Biochemist: A tyrosine on a helix near the target's C-terminus meets both a phenylalanine and an arginine of our starting antibody Fv. The target is an Hpt domain-containing protein from Thiothrix.

Target sequence: MFTTLTEMLGKEAAQRFLTVAQTQLQQYQYDLQAGLQQQDWHTAAIIAHKLSATAHLYDSSTLPDLLALISSQNTEVLQQANFIDKLNQEFQQITSNIYLFIDDYP

Starting Fv: VH: QITLKESGPTLVKPTQTLTLTCTFSGFSLTTTGGSISWIRQPPGKALEWLALIFGNERTVNNPSLKSRLTVTKDTSKNQVVLTMTNMDPVDTATYYCARMIRSSGDHYWGQGTLVTVSS VL: DIQMTQSPSSLSTSVGDRVTITCRASQGIESYLAWYQQKPGKAPKLLIYEASSLQSGVASRFSGSGSGTDFTFTISSLQPEDVATYFCQQLYRVPLTFGQGTKLEIK

This is the structural model for those sequences.
Amino acid sequence: MFTTLTEMLGKEAAQRFLTVAQTQLQQYQYDLQAGLQQQDWHTAAIIAHKLSATAHLYDSSTLPDLLALISSQNTEVLQQANFIDKLNQEFQQITSNIYLFIDDYP
Amino acid sequence: QITLKESGPTLVKPTQTLTLTCTFSGFSLTTTGGSISWIRQPPGKALEWLALIFGNERTVNNPSLKSRLTVTKDTSKNQVVLTMTNMDPVDTATYYCARMIRSSGDHYWGQGTLVTVSS
Amino acid sequence: DIQMTQSPSSLSTSVGDRVTITCRASQGIESYLAWYQQKPGKAPKLLIYEASSLQSGVASRFSGSGSGTDFTFTISSLQPEDVATYFCQQLYRVPLTFGQGTKLEIK
């Protein structure tokens, strides 16, 4: 879990990084949800592009794909009733994994 | 010595809300990390993980139970509270609270409390 | 969600026999697997954490192995006090799912 960060930083430093990063992830989640709910595809795409630069650090195979759909403005998919729910579920999964990892013994 | 104990009603009626309290001692959720999980077991059936709360009060619910579950912490009393809405006879089970750190042997379970959902 | 499939569902064998129980995860869970023993009317007791680490105070006849998706729990020589139900649990990702259990009995 979080192998890329652990290999880069060591486990204790990876835990400190993720402790800080989880606040930023919550802001990303909130901003993405707001943009998608308002059908502000351009704003959502900018936010998704910014998060995509670091998405590989969060040990999720699904988040990069969801962000790519937003950043490419694939509005057919983005307007599906369950898209925002899928996005929020993945953020909740990542956040939960961060909390489990932070509580691991270093 | 680490201990956990479940308390609350042993009988609820269908559609009522269940409230269970986990009282714990020998550790703190705010200073040592870890989490407290709620788990249930219908008589003669498998264990089902319901939810957890971390020391920072973040909570995670089992998606299969959706919004029926709420978990809160009372830091002044060393208590964690499970609320489960719209109870049904299929929710009859022994309910446990447990402390689990997956990377160590720090797994402690309460004795459990049987909750029966019946008219 | 990660499904945990335990095998067998029940097992009846003799004192002194070697007992093997398996768990398969629907996705890789690295080594984040625990094994529990549960006797009637009691809470589960942790035997093995992190797939293979023996919990303090647990008899050395109990062992665990595996990583990724395939895990094995072994009792090297079954004792009368080992009659119980055994569960695996993955602790890799929420929901922290359990196997359905293996009921162990003596012939």

HC and LC mark the antibody's heavy and light chains, each numbered sequentially. How does it sit?

Structural biologist: All the complexes here are models, so structures and binding outcomes alike are computed rather than measured. That tyrosine is target Tyr99, met by HC Phe54 and Arg58. HC Gly34 hydrogen-bonds through its backbone to target Asp103, while HC Arg102 lies against target Met1 and Leu100 and forms a salt bridge with Asp104. The LC loops reach target Met1, Gln93 and Ser96.

Biochemist: With that design as the current lead, what does LC Leu96Phe do?

Structural biologist: It ranks about the same and is not kept. In CDR-L3, leucine only grazes target Leu100, whereas phenylalanine rests against it. Backbone hydrogen bonds appear elsewhere, but LC Val94 loses contact with target Ser96, so the changes may offset each other.

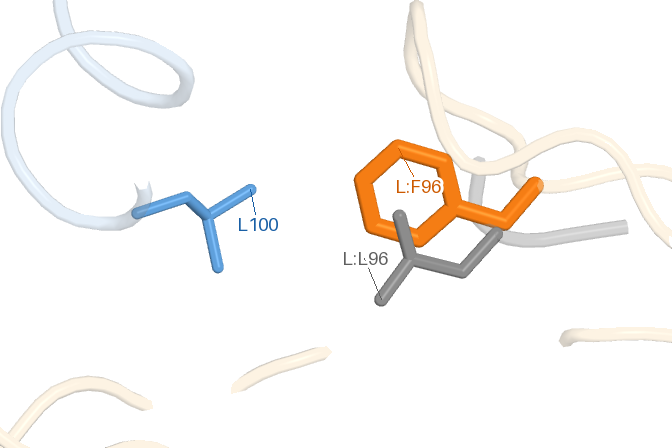
LC Leu96Phe beside target Leu100, with the old side chain gray, the new one orange and the target's residues blue. Each close-up shows one of several predicted models, with close polar atoms joined by dashes; the text goes by what most predictions agree on, which may be fewer bonds.

Biochemist: What about HC Ser103Glu?

Structural biologist: It is predicted to weaken binding. This CDR-H3 serine sits against target Asp104 and hydrogen-bonds to the Tyr105 backbone. Glutamate gains a salt bridge to target Lys11, but loses that hydrogen bond and puts negative charge beside Asp104, which probably outweighs the gain.

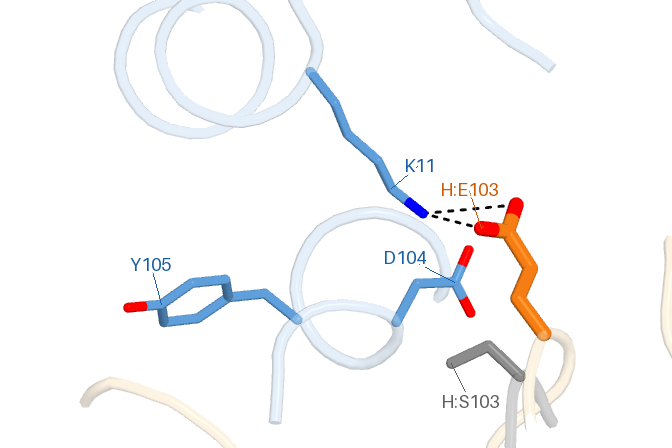
HC Ser103Glu with target Lys11, Asp104 and Tyr105.

Biochemist: And HC Phe54Tyr?

Structural biologist: Predicted affinity is essentially unchanged, so phenylalanine stays. Either ring at this CDR-H2 position lies against target Tyr99. Tyrosine adds a hydrogen bond to the target Ser96 backbone, which may only repay the cost of taking its hydroxyl out of water.

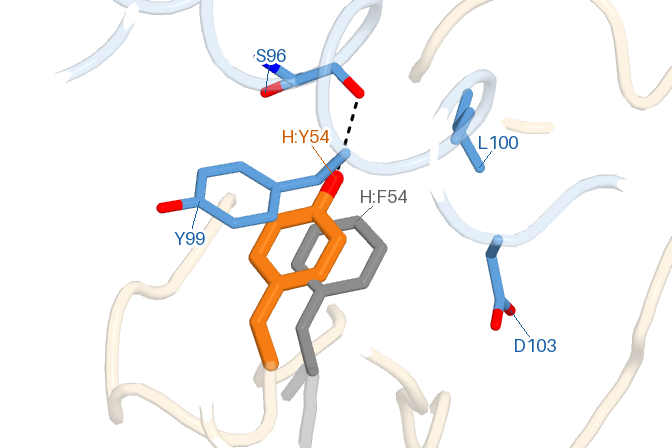
HC Phe54Tyr with target Ser96, Tyr99, Leu100 and Asp103.

Biochemist: How does HC Arg58Tyr fare?

Structural biologist: It ranks higher and becomes the current lead. Arginine, also in CDR-H2, contacts target Gln26 and Tyr99; tyrosine settles against Thr95 and Tyr99, a helical turn apart. A rigid ring plausibly fits that surface better than a flexible, charged chain. Meanwhile, HC Arg102 trades its salt bridge with target Asp104 for a hydrogen bond to Asn97.

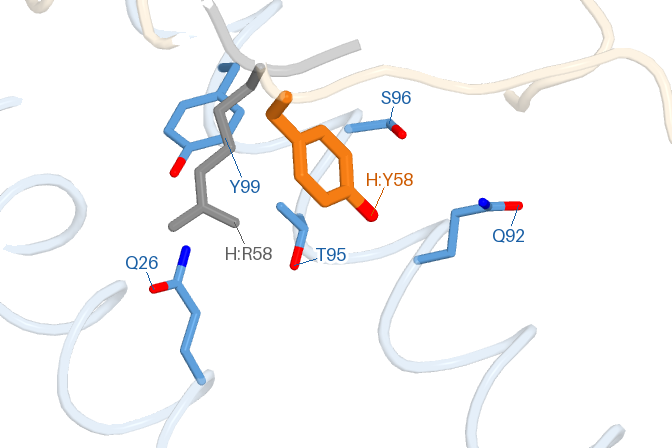
HC Arg58Tyr with target Gln26, Thr95 and Tyr99.

Biochemist: What comes of HC Ser35Thr + LC Leu96Phe?

Structural biologist: Predicted affinity increases, and both replacements join the current lead. In CDR-H1, serine's hydrogen bond to target Asp103 gives way to threonine's glancing contact with Leu100. LC position 96 goes from no stable contact to resting on that same leucine. HC Arg102 regains its salt bridge, although other polar contacts disappear. Better coverage of Leu100 may explain the gain, but neither replacement earns sole credit: the phenylalanine alone is neutral in the starting background, and the threonine is not introduced alone.

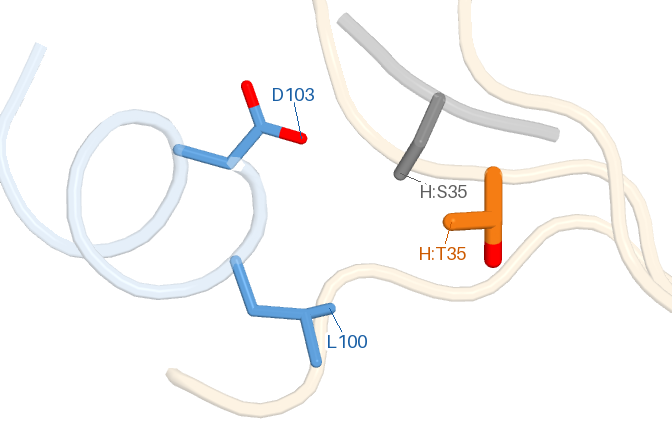
HC Ser35Thr with target Leu100 and Asp103.

Biochemist: And HC Asn56Arg + HC Tyr58Arg?

Structural biologist: This mutant ranks far lower. Asparagine in CDR-H2 touches target Tyr99, while its replacement finds no lasting partner. Arginine at 58 exchanges target Gln92 and Thr95 for Gln26, keeping Tyr99. Undoing the favored tyrosine probably contributes, though the share of each replacement is unknown.

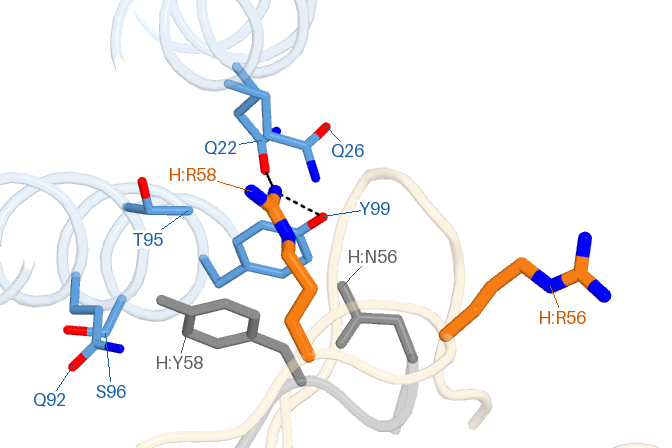
HC Asn56Arg + HC Tyr58Arg with target Gln26, Gln92, Thr95 and Tyr99.

Biochemist: What does HC Phe54Pro do?

Structural biologist: Predicted affinity decreases sharply. In the current lead, phenylalanine spans target Ser96, Tyr99 and Leu100; proline reaches only Tyr99 and may also constrain the loop. Nearby residues pick up contacts, but the salt bridge to target Asp104 and a hydrogen bond to Met1 are lost.

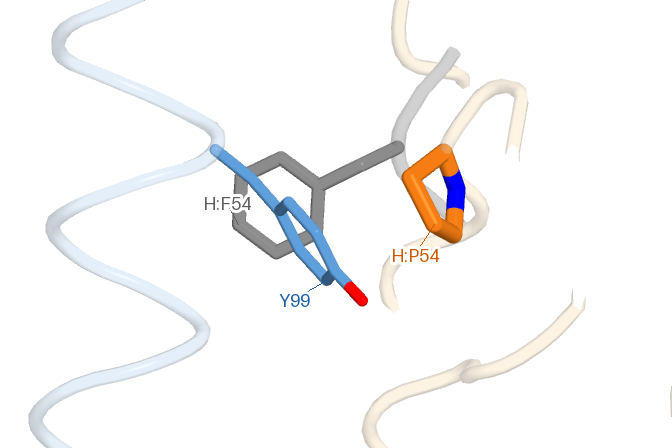
HC Phe54Pro beside target Tyr99, with the old binder overlaid on the new pose.

Biochemist: How about HC Phe54His + HC Asn56Leu?

Structural biologist: The calculation disfavors the pair. Histidine keeps target Tyr99 and hydrogen-bonds to Asp103, but gives up Ser96 and Leu100. Leucine loses asparagine's contact with Tyr99. The new polar bond seems insufficient to replace the lost packing, though either replacement could be responsible.

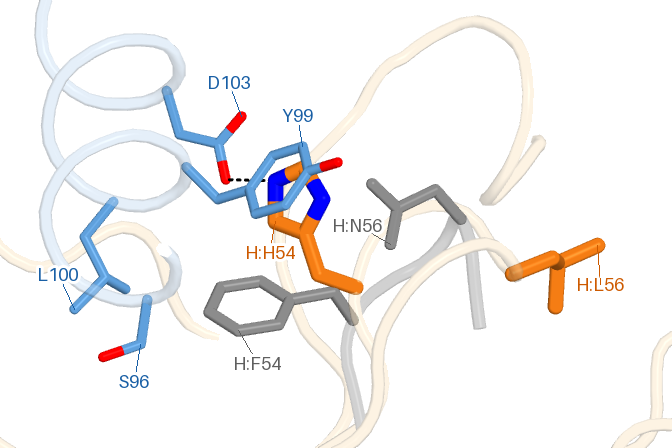
HC Phe54His + HC Asn56Leu with target Ser96, Tyr99, Leu100 and Asp103.

Biochemist: And HC Tyr58His + LC Gln55Lys?

Structural biologist: It ranks worse. Histidine retains target Thr95 and Tyr99, but both it and HC Val60 lose touch with Gln92. LC position 55, in CDR-L2, has no persistent target contact before or after. That points toward the smaller ring, without excluding an effect of the added charge.

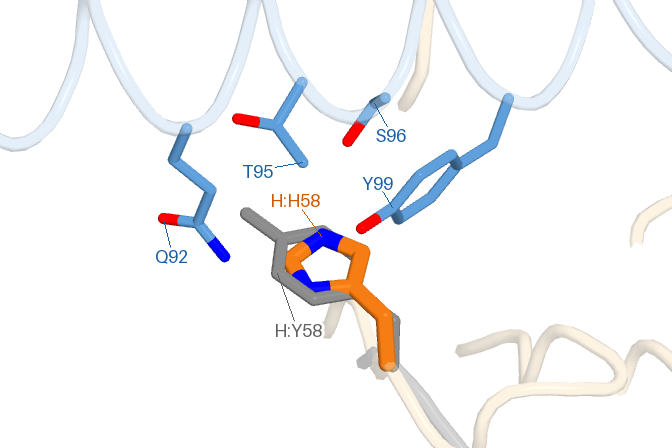
HC Tyr58His with target Gln92, Thr95, Ser96 and Tyr99.

Biochemist: What happens with HC Thr35Phe + HC Asn61Thr?

Structural biologist: The ranking hardly moves, and the current lead stands. Phenylalanine makes fuller contact with target Leu100 than threonine does, while position 61 in CDR-H2 only skims target Gln92 either way. There appears to be room for a ring at 35, but this pair gains nothing from it.

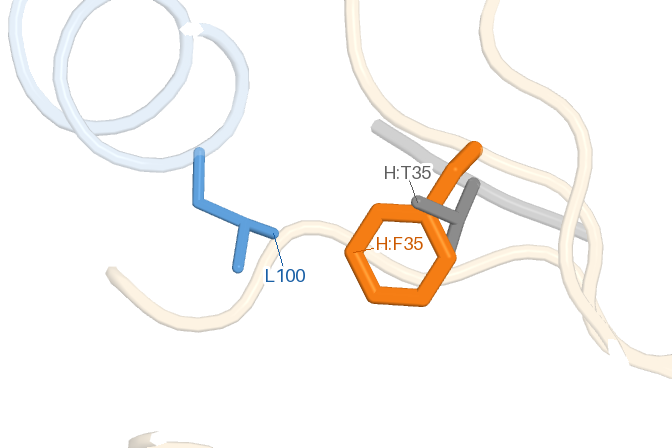
HC Thr35Phe with target Leu100.

Biochemist: What about HC Tyr58Lys + LC Arg93Tyr?

Structural biologist: It is predicted to weaken binding greatly. Lysine keeps target Tyr99 but loses Gln92 and Thr95, and neighboring HC Phe54 loses Ser96. In CDR-L3, arginine contacts target Gln93 and forms a salt bridge with Glu90. Tyrosine drops that bridge, lies against target Met1, Gln93 and Asn97, and hydrogen-bonds to the Asp59 backbone. Losing the ring at HC 58 is a plausible cause, but it is not isolated here.

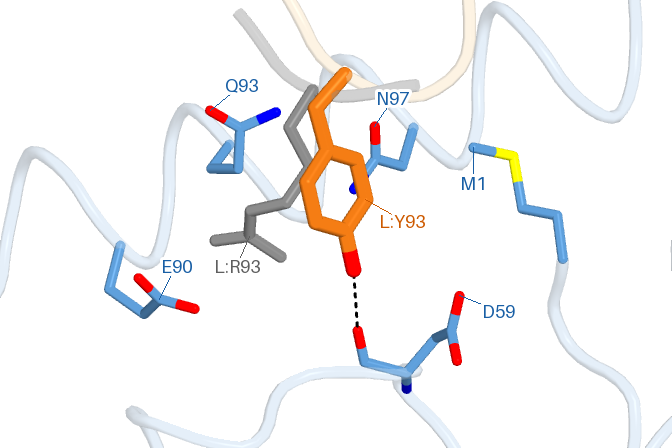
LC Arg93Tyr with target Met1, Asp59, Glu90, Gln93 and Asn97.

Biochemist: And HC Tyr58Lys + LC Phe96Tyr?

Structural biologist: This mutant ranks far worse. In the current lead, HC Tyr58 covers target Gln92, Thr95 and Tyr99, and LC Phe96 meets Leu100. The mutant cannot be placed reliably on the target, so there are no trustworthy new contacts to explain the result.

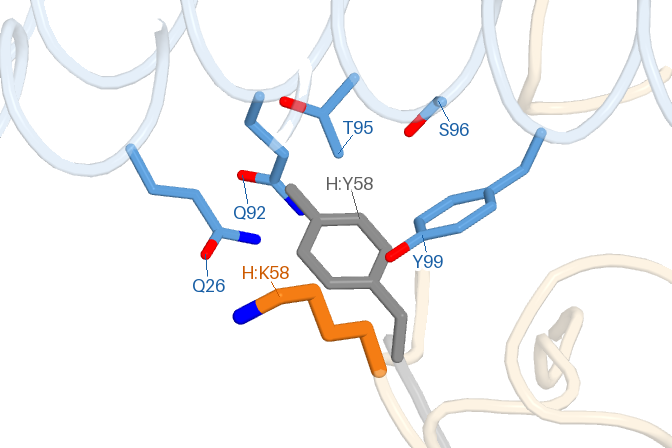
HC Tyr58Lys with target Gln92, Thr95 and Tyr99.

Biochemist: How does LC Glu30Met fare?

Structural biologist: Predicted affinity decreases. This CDR-L1 glutamate hydrogen-bonds to the backbone of target Met1, despite lying near the similarly charged Asp59. Methionine only brushes Met1, and HC Arg102 loses its contact there too. Loosening the hold on the target's N-terminus apparently costs more than charge relief and new polar contacts elsewhere return.

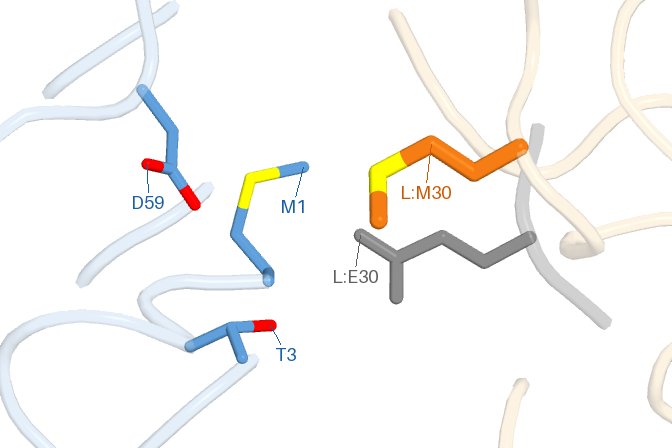
LC Glu30Met with target Met1, Thr3 and Asp59.

Biochemist: What does HC Thr35Val do?

Structural biologist: It ranks lower. Threonine lightly touches target Leu100, and similarly shaped valine lightly touches Leu100 and Asp103. Elsewhere, hydrogen bonds appear while HC Arg102 leaves target Met1. These contacts do not clearly explain the drop.

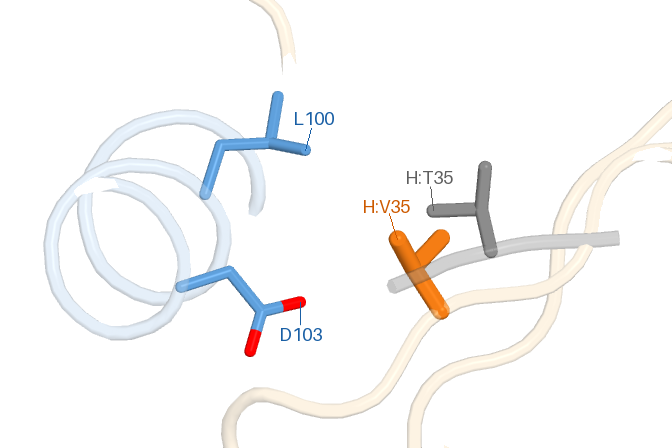
HC Thr35Val with target Leu100 and Asp103.

Biochemist: And HC Phe54His + LC Tyr92His?

Structural biologist: The pair is strongly disfavored by the calculation. Histidine at HC 54 keeps target Tyr99 but loses Ser96 and Leu100. In CDR-L3, tyrosine rests on target Met1, whereas histidine only grazes Met1 and Asn97. Thinner packing in both places may explain the large drop, despite new contacts elsewhere.

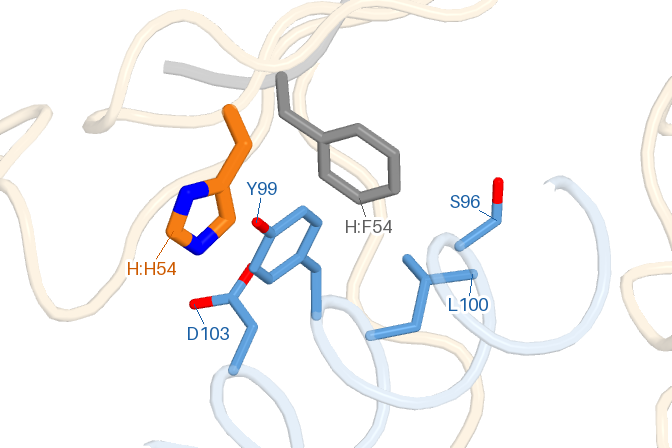
HC Phe54His with target Ser96, Tyr99, Leu100 and Asp103.

Biochemist: What about LC Arg93Gln?

Structural biologist: It is predicted to strengthen binding and becomes the current lead. Glutamine keeps the contact with target Gln93 but gives up the salt bridge to Glu90, and HC Val60 loses target Gln92. The contacts alone do not account for the gain. Perhaps a shorter, neutral side chain costs less to immobilize and remove from water.

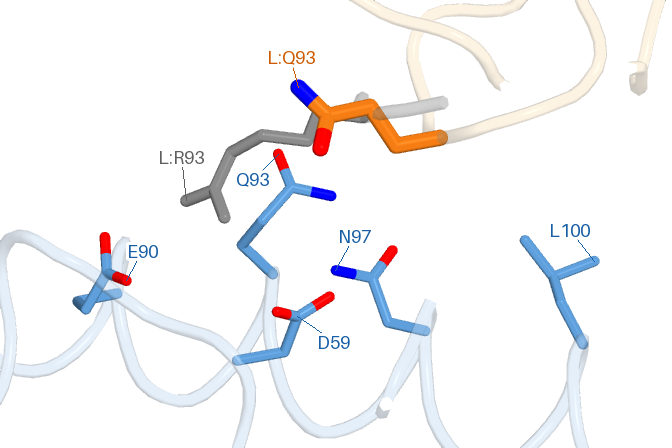
LC Arg93Gln with target Glu90, Gln93 and Asn97.

Biochemist: And HC Phe54Lys?

Structural biologist: It ranks worse. Lysine stays against target Tyr99 and forms a salt bridge with Asp103, but loses Ser96 and Leu100. HC Tyr58 picks up Ser96, while LC Tyr32 loses packing against target Asp104. A charge pair seems a poor substitute for the ring's broad surface.

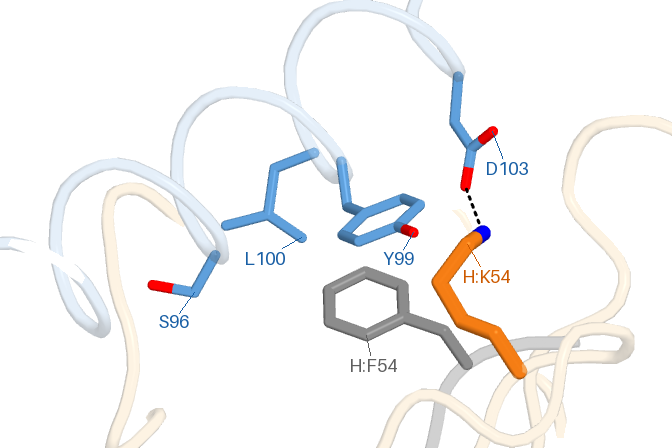
HC Phe54Lys with target Ser96, Tyr99, Leu100 and Asp103.

Biochemist: Which design ranks highest overall?

Structural biologist: The one carrying HC Ser35Thr + HC Arg58Tyr + LC Arg93Gln + LC Leu96Phe. It ranks far above the start, and its interface is predicted with confidence.

Its sequence: VH: QITLKESGPTLVKPTQTLTLTCTFSGFSLTTTGGTISWIRQPPGKALEWLALIFGNEYTVNNPSLKSRLTVTKDTSKNQVVLTMTNMDPVDTATYYCARMIRSSGDHYWGQGTLVTVSS VL: DIQMTQSPSSLSTSVGDRVTITCRASQGIESYLAWYQQKPGKAPKLLIYEASSLQSGVASRFSGSGSGTDFTFTISSLQPEDVATYFCQQLYQVPFTFGQGTKLEIK

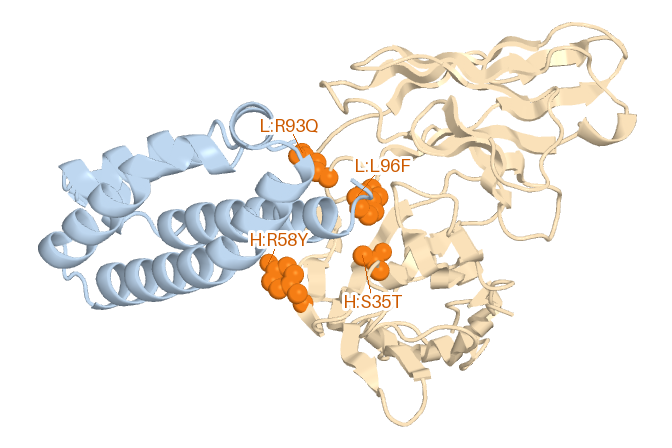
The whole final complex, with the target pale blue, the binder pale orange and side chains that differ from the start as orange spheres.

Biochemist: So what does this target want from a binder?

Structural biologist: The predictions favor aromatic coverage of the target helix bearing Thr95, Ser96, Tyr99 and Leu100. That means phenylalanine or tyrosine at HC 54 and tyrosine at HC 58, with HC Asn56 beside them. LC Phe96, against target Leu100, is favored together with HC Thr35, and glutamine is preferred to arginine at LC 93.

Around that patch, the favored models keep polar anchors: the HC Gly34 backbone at target Asp103, HC Arg102 and LC Tyr32 at target Asp104, and small, neutral HC Ser103 at the target Tyr105 backbone. LC Glu30 and Tyr92 hold target Met1.

The calculations discourage proline or lysine at HC 54, valine at HC 35, glutamate at HC 103 and methionine at LC 30. Every pair that puts histidine at HC 54 or removes HC Tyr58 also ranks lower. An added salt bridge is not enough here when it comes at the expense of ring packing or an existing backbone hydrogen bond.